# Mutating a minibinder against a DUF2089 domain-containing protein

The target is a DUF2089 domain-containing protein from Bacillota.

Target sequence: MENTVIGVCPICGQRLEVSALHCPKCDTEVKGHFHLCKFCYLTKEQRYFAEVFIKCRGNIREVEKELGISYPTVKSRLENLVEAMGYKDKVVRPNKDEHMEILRQLDDGEIDAETALNILKNL

Starting binder sequence: SRPMRARKIRAILEILPIALRFGLEEMALKYIRREIRKLRRVDPALAEQFRRDVRQVREDFAAAQ

Predicted starting complex, target first:
């Protein structure tokens, strides 16, 4: 079982920096002030969601099946992940783009017609 | 099968007014016309009824503008 780096200070919540890295093969130590990558600052749950999303190659239906959650929940978690990574777009995408994507998924066979209808009704 | 295809077409008929509101009717029409064409091979009377239903939904939307 491997320990993964913690990204935030357990006392004050500040994002942690790396002051040193150690090579276990040659004992080289690299000292400095390094930031962790953006994924390291996500919650464990968000990192897992990102892993599943990539595993499913962005296929929403497969993510639904893998996690046992609904399409609106997958969409909501994806938007929260994008925001947590600092990519929240201040320009709100029109609902047309969301409707267009559902219709594309229907035409491509990624979702069936009843699923598409339920999603479209709730947008 | 014929019953499954009819259910699919009925669901898409409910999608069509939503697509019309957002200017996406051509995407929905492409799908529903394809499915009606498949149905016509096994139940031409029902397929013709669905074609009339598609026309009626579009006419009702236009009248409401």

Every structure and binding effect described here is a computed prediction, not a measurement.

## I15V

Ile15, in the binder's first helix, rests against target Ala116, Leu117 and Leu120. What happens when it becomes valine?

The mutant underperforms in silico, so the starting design remains the template, the best design so far and the base for the next mutation. No reliable bound arrangement emerges. Valine is one carbon smaller and may fill this nonpolar patch less completely.

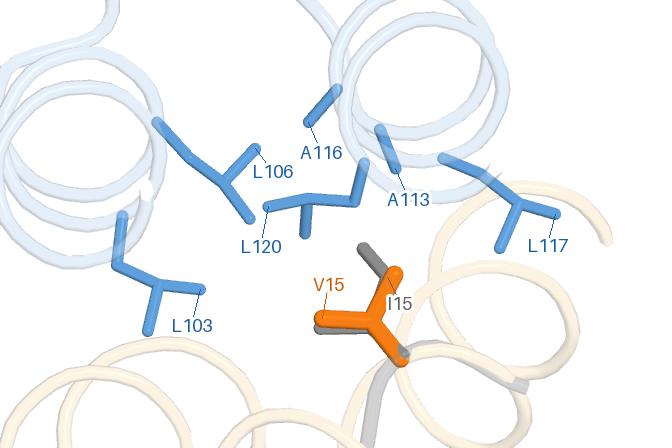
I15V, with the old side chain in gray, the new one in orange and target residues, including Ala116, Leu117 and Leu120, in blue. These views use one predicted model apiece and draw its polar contacts as dashes; the text counts only contacts that most of the models share.

## L24A

Leu24, in the binder's second helix, contacts target Lys96, His99, Met100 and Leu103. What does alanine do here?

The calculation strongly favors this mutant, which becomes the template. Ala24 packs only against target Met100, while binder Ile15 trades target Ala116 for Ala113. The smaller residue may let the helices settle differently, though the contacts do not explain so large a gain.

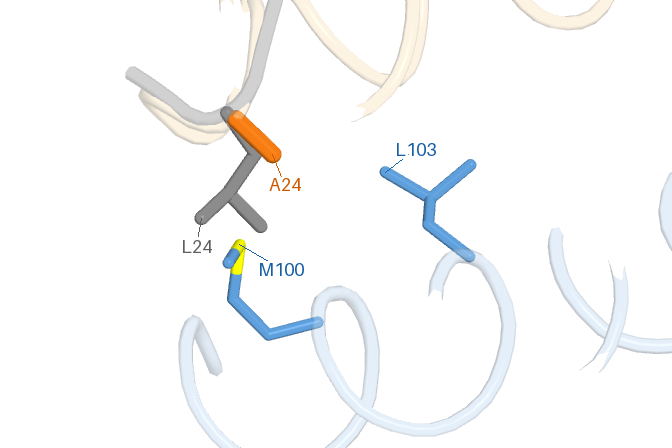
L24A beside target Met100 and Leu103, with the old binder overlaid on the new pose.

## I15L and R34Y

Binder Ile15 now touches target Ala113, Leu117 and Leu120, and Arg34, in the binder's second helix, forms a salt bridge with target Asp107 and a hydrogen bond to its backbone. How do leucine at 15 and tyrosine at 34 fare together?

They underperform the template by a wide margin in silico, and the binder cannot be placed with confidence. Leucine branches differently from isoleucine, and tyrosine lacks the charge for a salt bridge. Either mutation, or both, could be responsible.

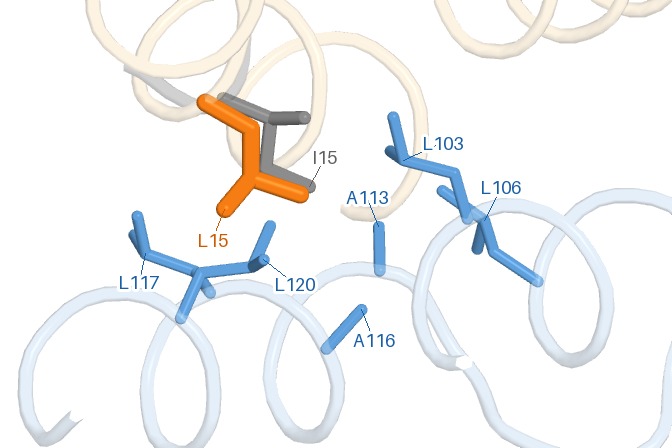
I15L overlaid on the template's pose, near target Ala113, Leu117 and Leu120.

## M27I

Met27, in the binder's second helix, lies against target Met100 and Leu103. How does isoleucine compare?

It is heavily disfavored by the calculation, which finds no dependable pose. Isoleucine branches next to the backbone and may adapt less readily than flexible methionine to the packing in this particular template.

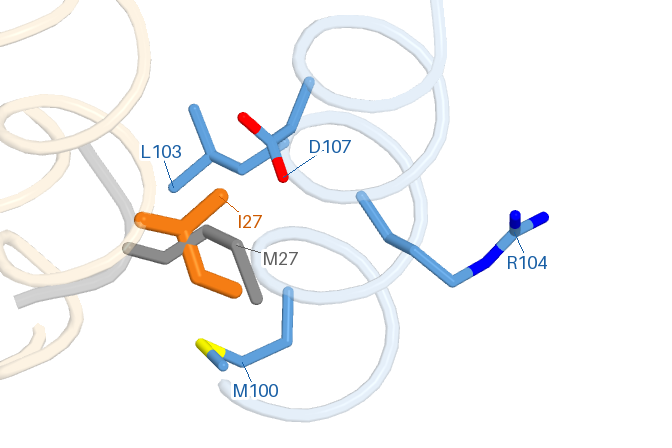
M27I overlaid on the template's pose, near target Met100 and Leu103.

## R21E

Arg21, in the binder's first helix, sits near another positive residue, target Lys88. What follows from reversing its charge with glutamate?

The mutant greatly underperforms in silico, and its placement is uncertain. Removing a repulsion would be expected to help, so the contacts do not explain this result.

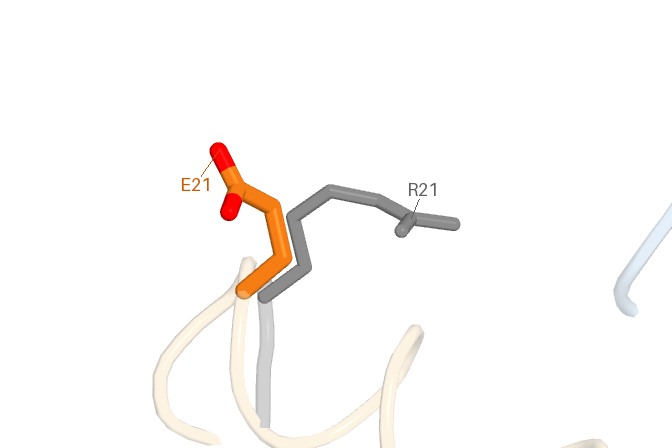
R21E overlaid on the template's pose, with no target residue close enough to draw.

## F22Y and K30N

Phe22, in the binder's first helix, touches target His99, while Lys30, in its second, forms a salt bridge with target Asp107. What if they become tyrosine and asparagine?

The calculation strongly disfavors the pair and yields no trustworthy complex. Tyrosine adds a polar hydroxyl and asparagine removes a positive charge, but this mutant cannot separate their effects.

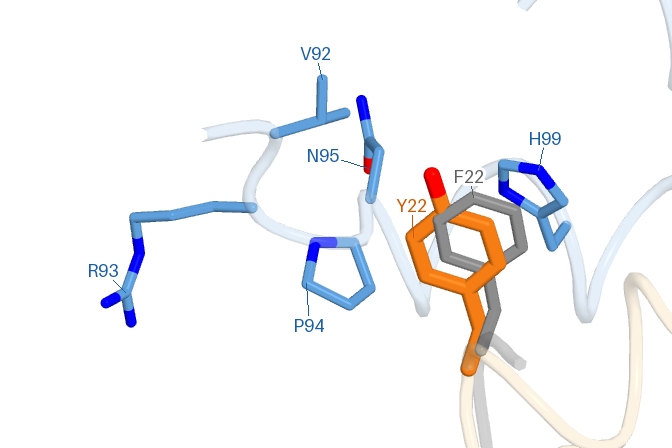
F22Y from the double mutant, overlaid on the template's pose near target Pro94, Asn95 and His99.

## F22Y

What happens when binder Phe22, against target His99, becomes tyrosine while binder Lys30 stays?

This mutant also falls far below the template in silico, again without a reliable pose. The hydroxyl alone is enough for a large predicted loss, perhaps because it sheds water without finding a hydrogen-bond partner.

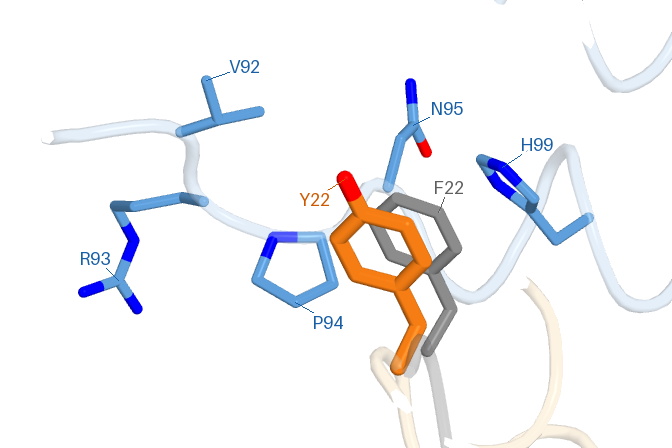
F22Y overlaid on the template's pose, near target Pro94, Asn95 and His99.

## P17Q and A28M

Neither Pro17, in the binder's first helix, nor Ala28, in its second, keeps a consistent contact with the target. What do glutamine at 17 and methionine at 28 change?

The mutant outperforms the template in silico and replaces it, carrying both mutations forward alongside L24A. Met28 reaches target Leu106, while Gln17 still makes no lasting contact. Binder Ile15 regains target Ala116, and binder Ile18 loses target Leu120. Methionine plausibly extends the nonpolar interface, and removing proline may steady the helix, but neither mutation can be credited alone.

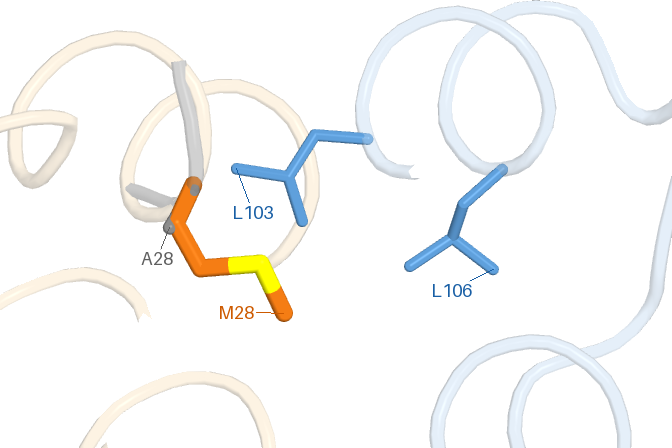
A28M beside target Leu103 and Leu106, with the old binder overlaid on the new pose.

## M27I alongside Met28

Binder Met27 still contacts target Met100 and Leu103. How does isoleucine fare now that the binder carries Gln17 and Met28?

It comes out about level in the calculation, and the template keeps methionine. Ile27 holds the same contacts. The earlier penalty evidently depends on the background, and the added packing from Met28 may make this position more forgiving.

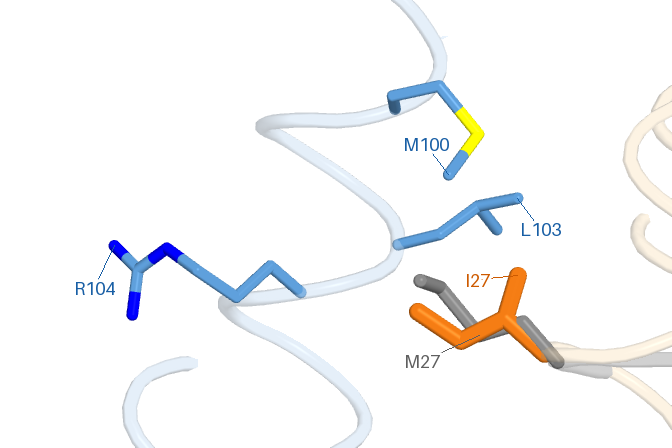
M27I beside target Met100, Leu103 and Arg104.

## R21E and F22Y

In this template, binder Arg21 lies near the like-charged target Arg61, and binder Phe22 meets target His99, Met100 and Leu103. What comes of combining glutamate at 21 with tyrosine at 22?

The combination is disfavored by the calculation. Glu21 only grazes target Tyr71, and Tyr22 retains just His99. Lost nonpolar packing is a plausible cost, though the share of each mutation is unknown.

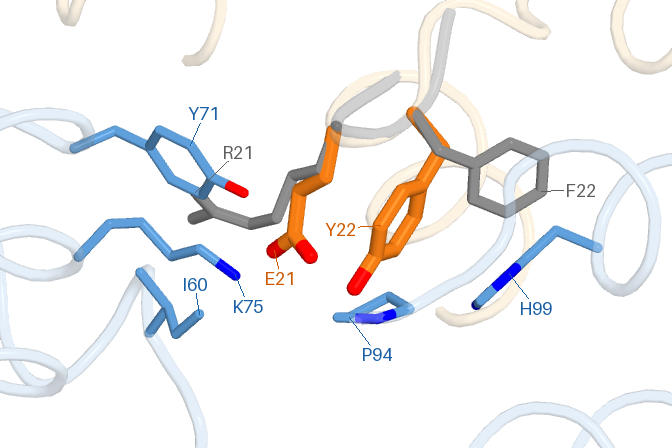
R21E and F22Y near target Tyr71, Lys75 and His99, with the old binder overlaid on the new pose.

## F22W

How does tryptophan do in place of binder Phe22, against target His99, Met100 and Leu103?

It underperforms in silico. Trp22 keeps His99 and Leu103 but exchanges Met100 for target Leu120. As with tyrosine, a side chain larger than phenylalanine may sit awkwardly here, even when it reaches a new partner.

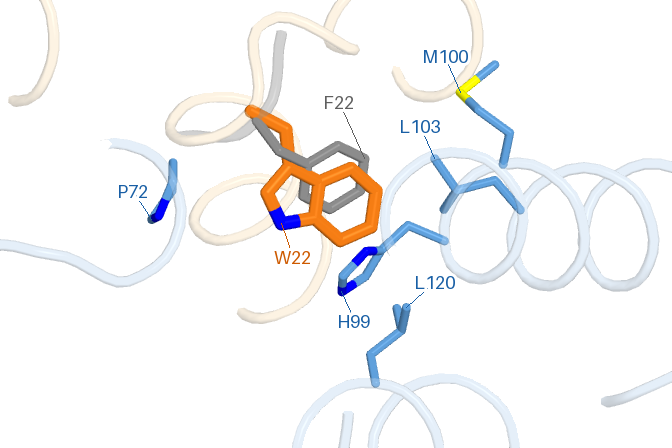
F22W near target His99, Leu103 and Leu120, with the old binder overlaid on the new pose.

## F22Y alongside Gln17 and Met28

With binder Phe22 touching target His99, Met100 and Leu103, what does tyrosine alone do in the current template?

The calculation disfavors it. Tyr22 stays on His99 and loses the two nonpolar partners, so that loss does not require R21E. The hydroxyl may steer the ring away from the greasy surface.

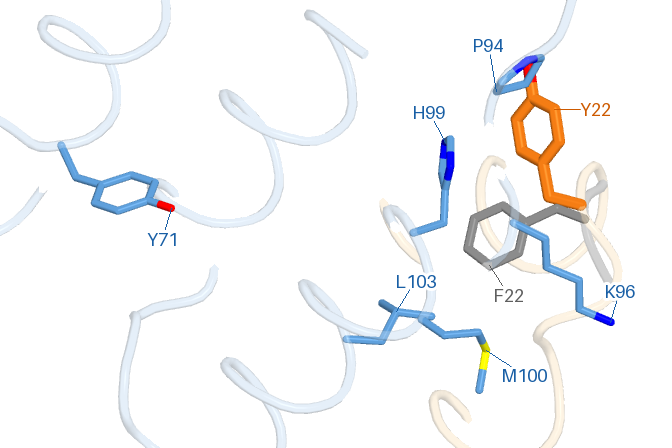
F22Y beside target His99, Met100 and Leu103.

## A19R

Ala19, in the binder's first helix, makes only glancing contact with target Leu103. What is the effect of arginine?

The mutant underperforms severely in silico, with no convincing bound pose. A long, charged side chain probably finds neither room nor an opposite charge beside this leucine.

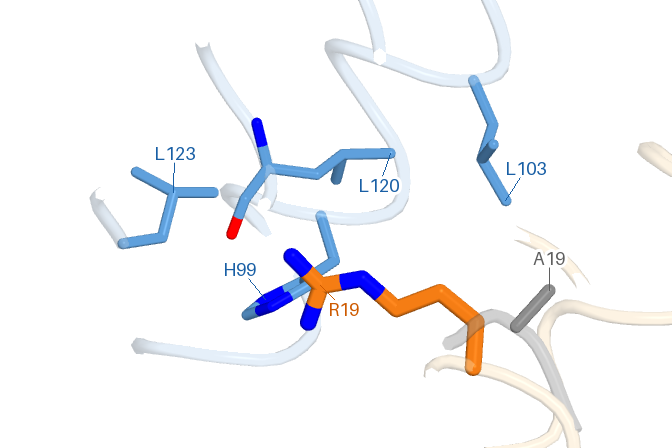
A19R overlaid on the template's pose, near target His99, Leu103, Leu120 and Leu123.

## F22Y and M27I

Binder Phe22 and Met27 both touch target Met100 and Leu103, and Phe22 also meets target His99. What if tyrosine at 22 comes with isoleucine at 27?

The pair is disfavored by the calculation. Tyr22 keeps only His99, Ile27 adds target Arg104 and Asp107 to its contacts, and binder Ile12 loses target Ala113. Since M27I alone is neutral in this template and F22Y alone is disfavored, tyrosine is the likelier cause.

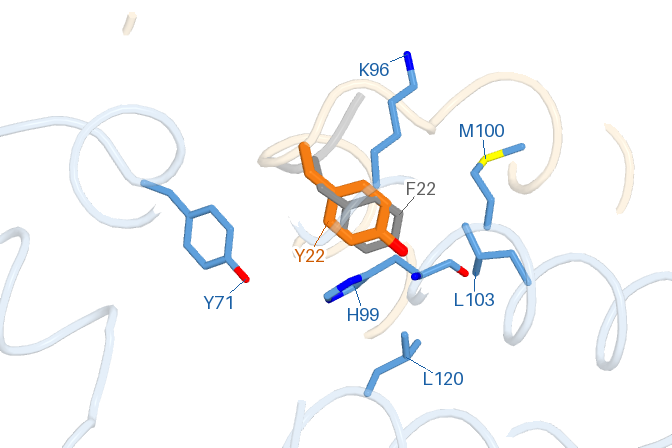
F22Y near target His99, Met100 and Leu103, with the old binder overlaid on the new pose.

## I15Y and R21S

Binder Ile15 nestles among target Leu106, Ala113, Ala116, Leu117 and Leu120, and binder Arg21 is near target Arg61. How do tyrosine at 15 and serine at 21 fare?

In silico, the mutant underperforms by a long way, and the binder shifts. Tyr15 hydrogen-bonds to target His99 and lies against it and target Ile102, Leu103, Ala116, Leu117 and Leu120, while Ser21 brushes target Arg93. Binder Ile18 gains target Leu120 and Lys121, binder Phe22 leaves target His99 and Leu103 for Pro94, and binder Met28 loses target Leu106. The bulky ring may push the binder out of register, although a role for R21S cannot be excluded.

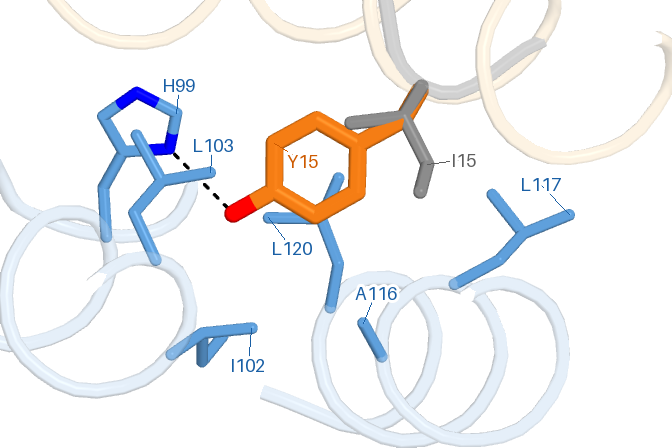
I15Y near target His99, Ile102 and Leu120, with the old binder overlaid on the new pose.

## A24L

Binder Ala24 now just skims target Met100 and Leu103. What happens when the original leucine returns?

The calculation favors it, and this mutant becomes the template. Leu24 again covers target Lys96, His99, Met100 and Leu103. Binder Met27 gains target Arg104, while binder Phe22 gives up target Leu103. The earlier preference for alanine is reversed, suggesting that Gln17, Met28 or both let the binder profit from leucine's larger surface.

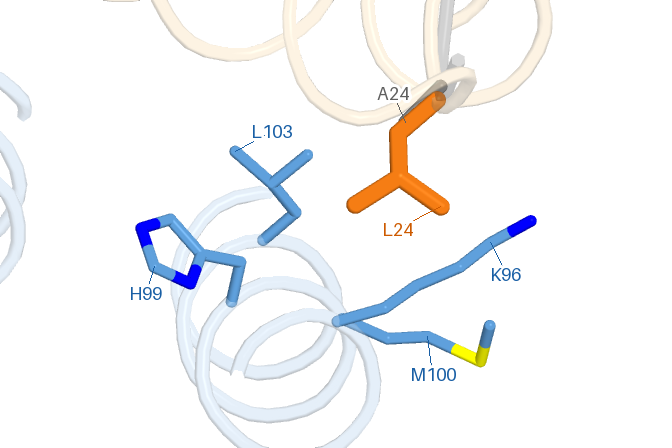
A24L beside target Lys96, His99, Met100 and Leu103.

## F22T

Binder Phe22 now rests on target His99 alone. How does the smaller, polar threonine compare?

The two are roughly tied in silico, so phenylalanine stays. Thr22 still touches His99, and binder Ile18 regains target Leu120. The ring appears dispensable here, perhaps because binder Leu24 covers the nearby nonpolar surface.

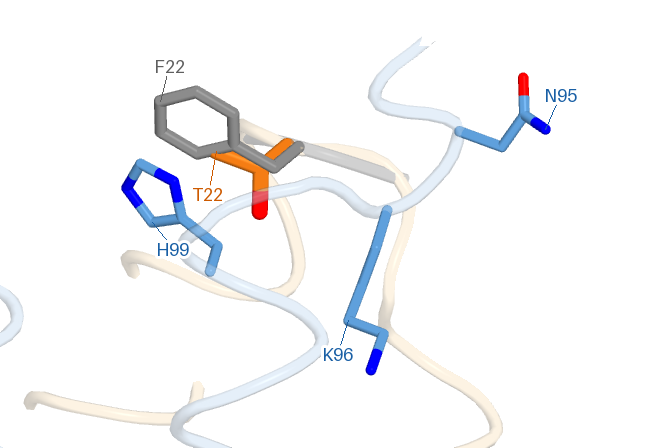
F22T beside target Asn95, Lys96 and His99.

## Y31D

Tyr31, in the binder's second helix, leans on target Leu106. What does aspartate do in its place?

It is strongly disfavored by the calculation. Asp31 sits against the similarly negative target Asp107, and binder Arg34 loses both its salt bridge and its backbone hydrogen bond to that residue. Binder Ile15 gains target Leu106 but loses target Ala116. Charge repulsion and the missing ring probably both contribute.

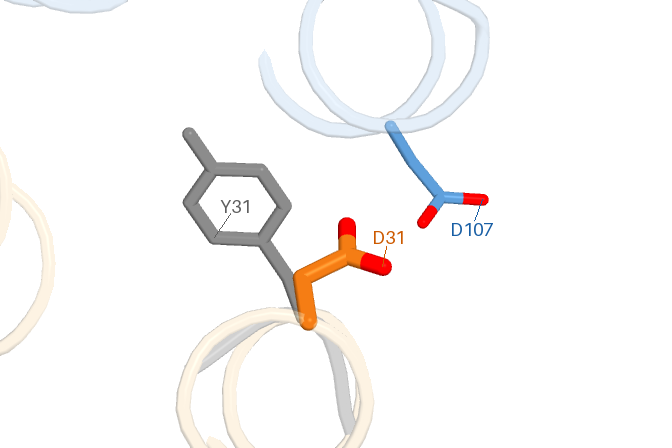
Y31D beside target Asp107, with the old binder overlaid on the new pose.

## The resulting design

The overall best is the template produced by A24L, which differs from the start only by P17Q and A28M. It far outperforms the starting design in silico, and its interface is predicted with confidence.

Final binder sequence: SRPMRARKIRAILEILQIALRFGLEEMMLKYIRREIRKLRRVDPALAEQFRRDVRQVREDFAAAQ

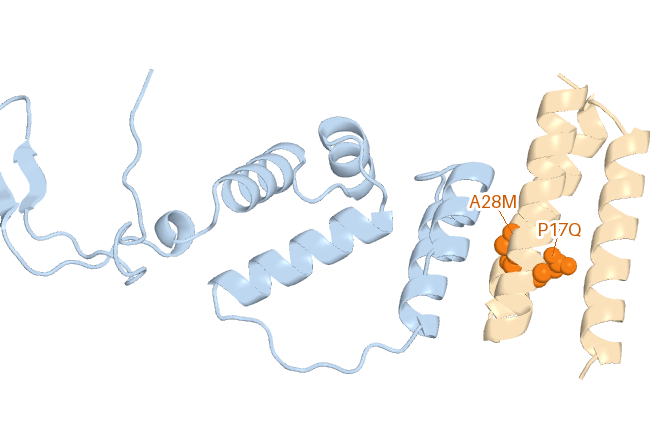
The final complex, with the target in pale blue, the binder in pale orange and the side chains changed by P17Q and A28M as orange spheres.

## What does this target want from a binder?

The predictions favor a closely fitted nonpolar center. On the binder's first helix, Ile15 meets target Ala113, Ala116, Leu117 and Leu120, with binder Ala11 against target Ala113 and Glu114. On the second, Leu24 and Met27 cover target Met100 and Leu103, while Met28 and Tyr31 share target Leu106. Met28 is favored together with glutamine in place of proline at 17. With that pair present, leucine beats alanine at 24 and isoleucine is tolerated at 27.

Around this center, the favored design pairs opposite charges: binder Arg7 with target Glu114, binder Glu14 with target Lys121, and binder Arg34 with target Asp107. None of these binder residues is mutated alone, so their individual weight is uncertain.

The predictions argue against tyrosine or tryptophan at binder position 22, where phenylalanine serves and threonine does about as well in the final background. They also disfavor valine at 15, arginine at 19, glutamate at 21 and aspartate at 31, as well as the double mutants carrying leucine or tyrosine at 15.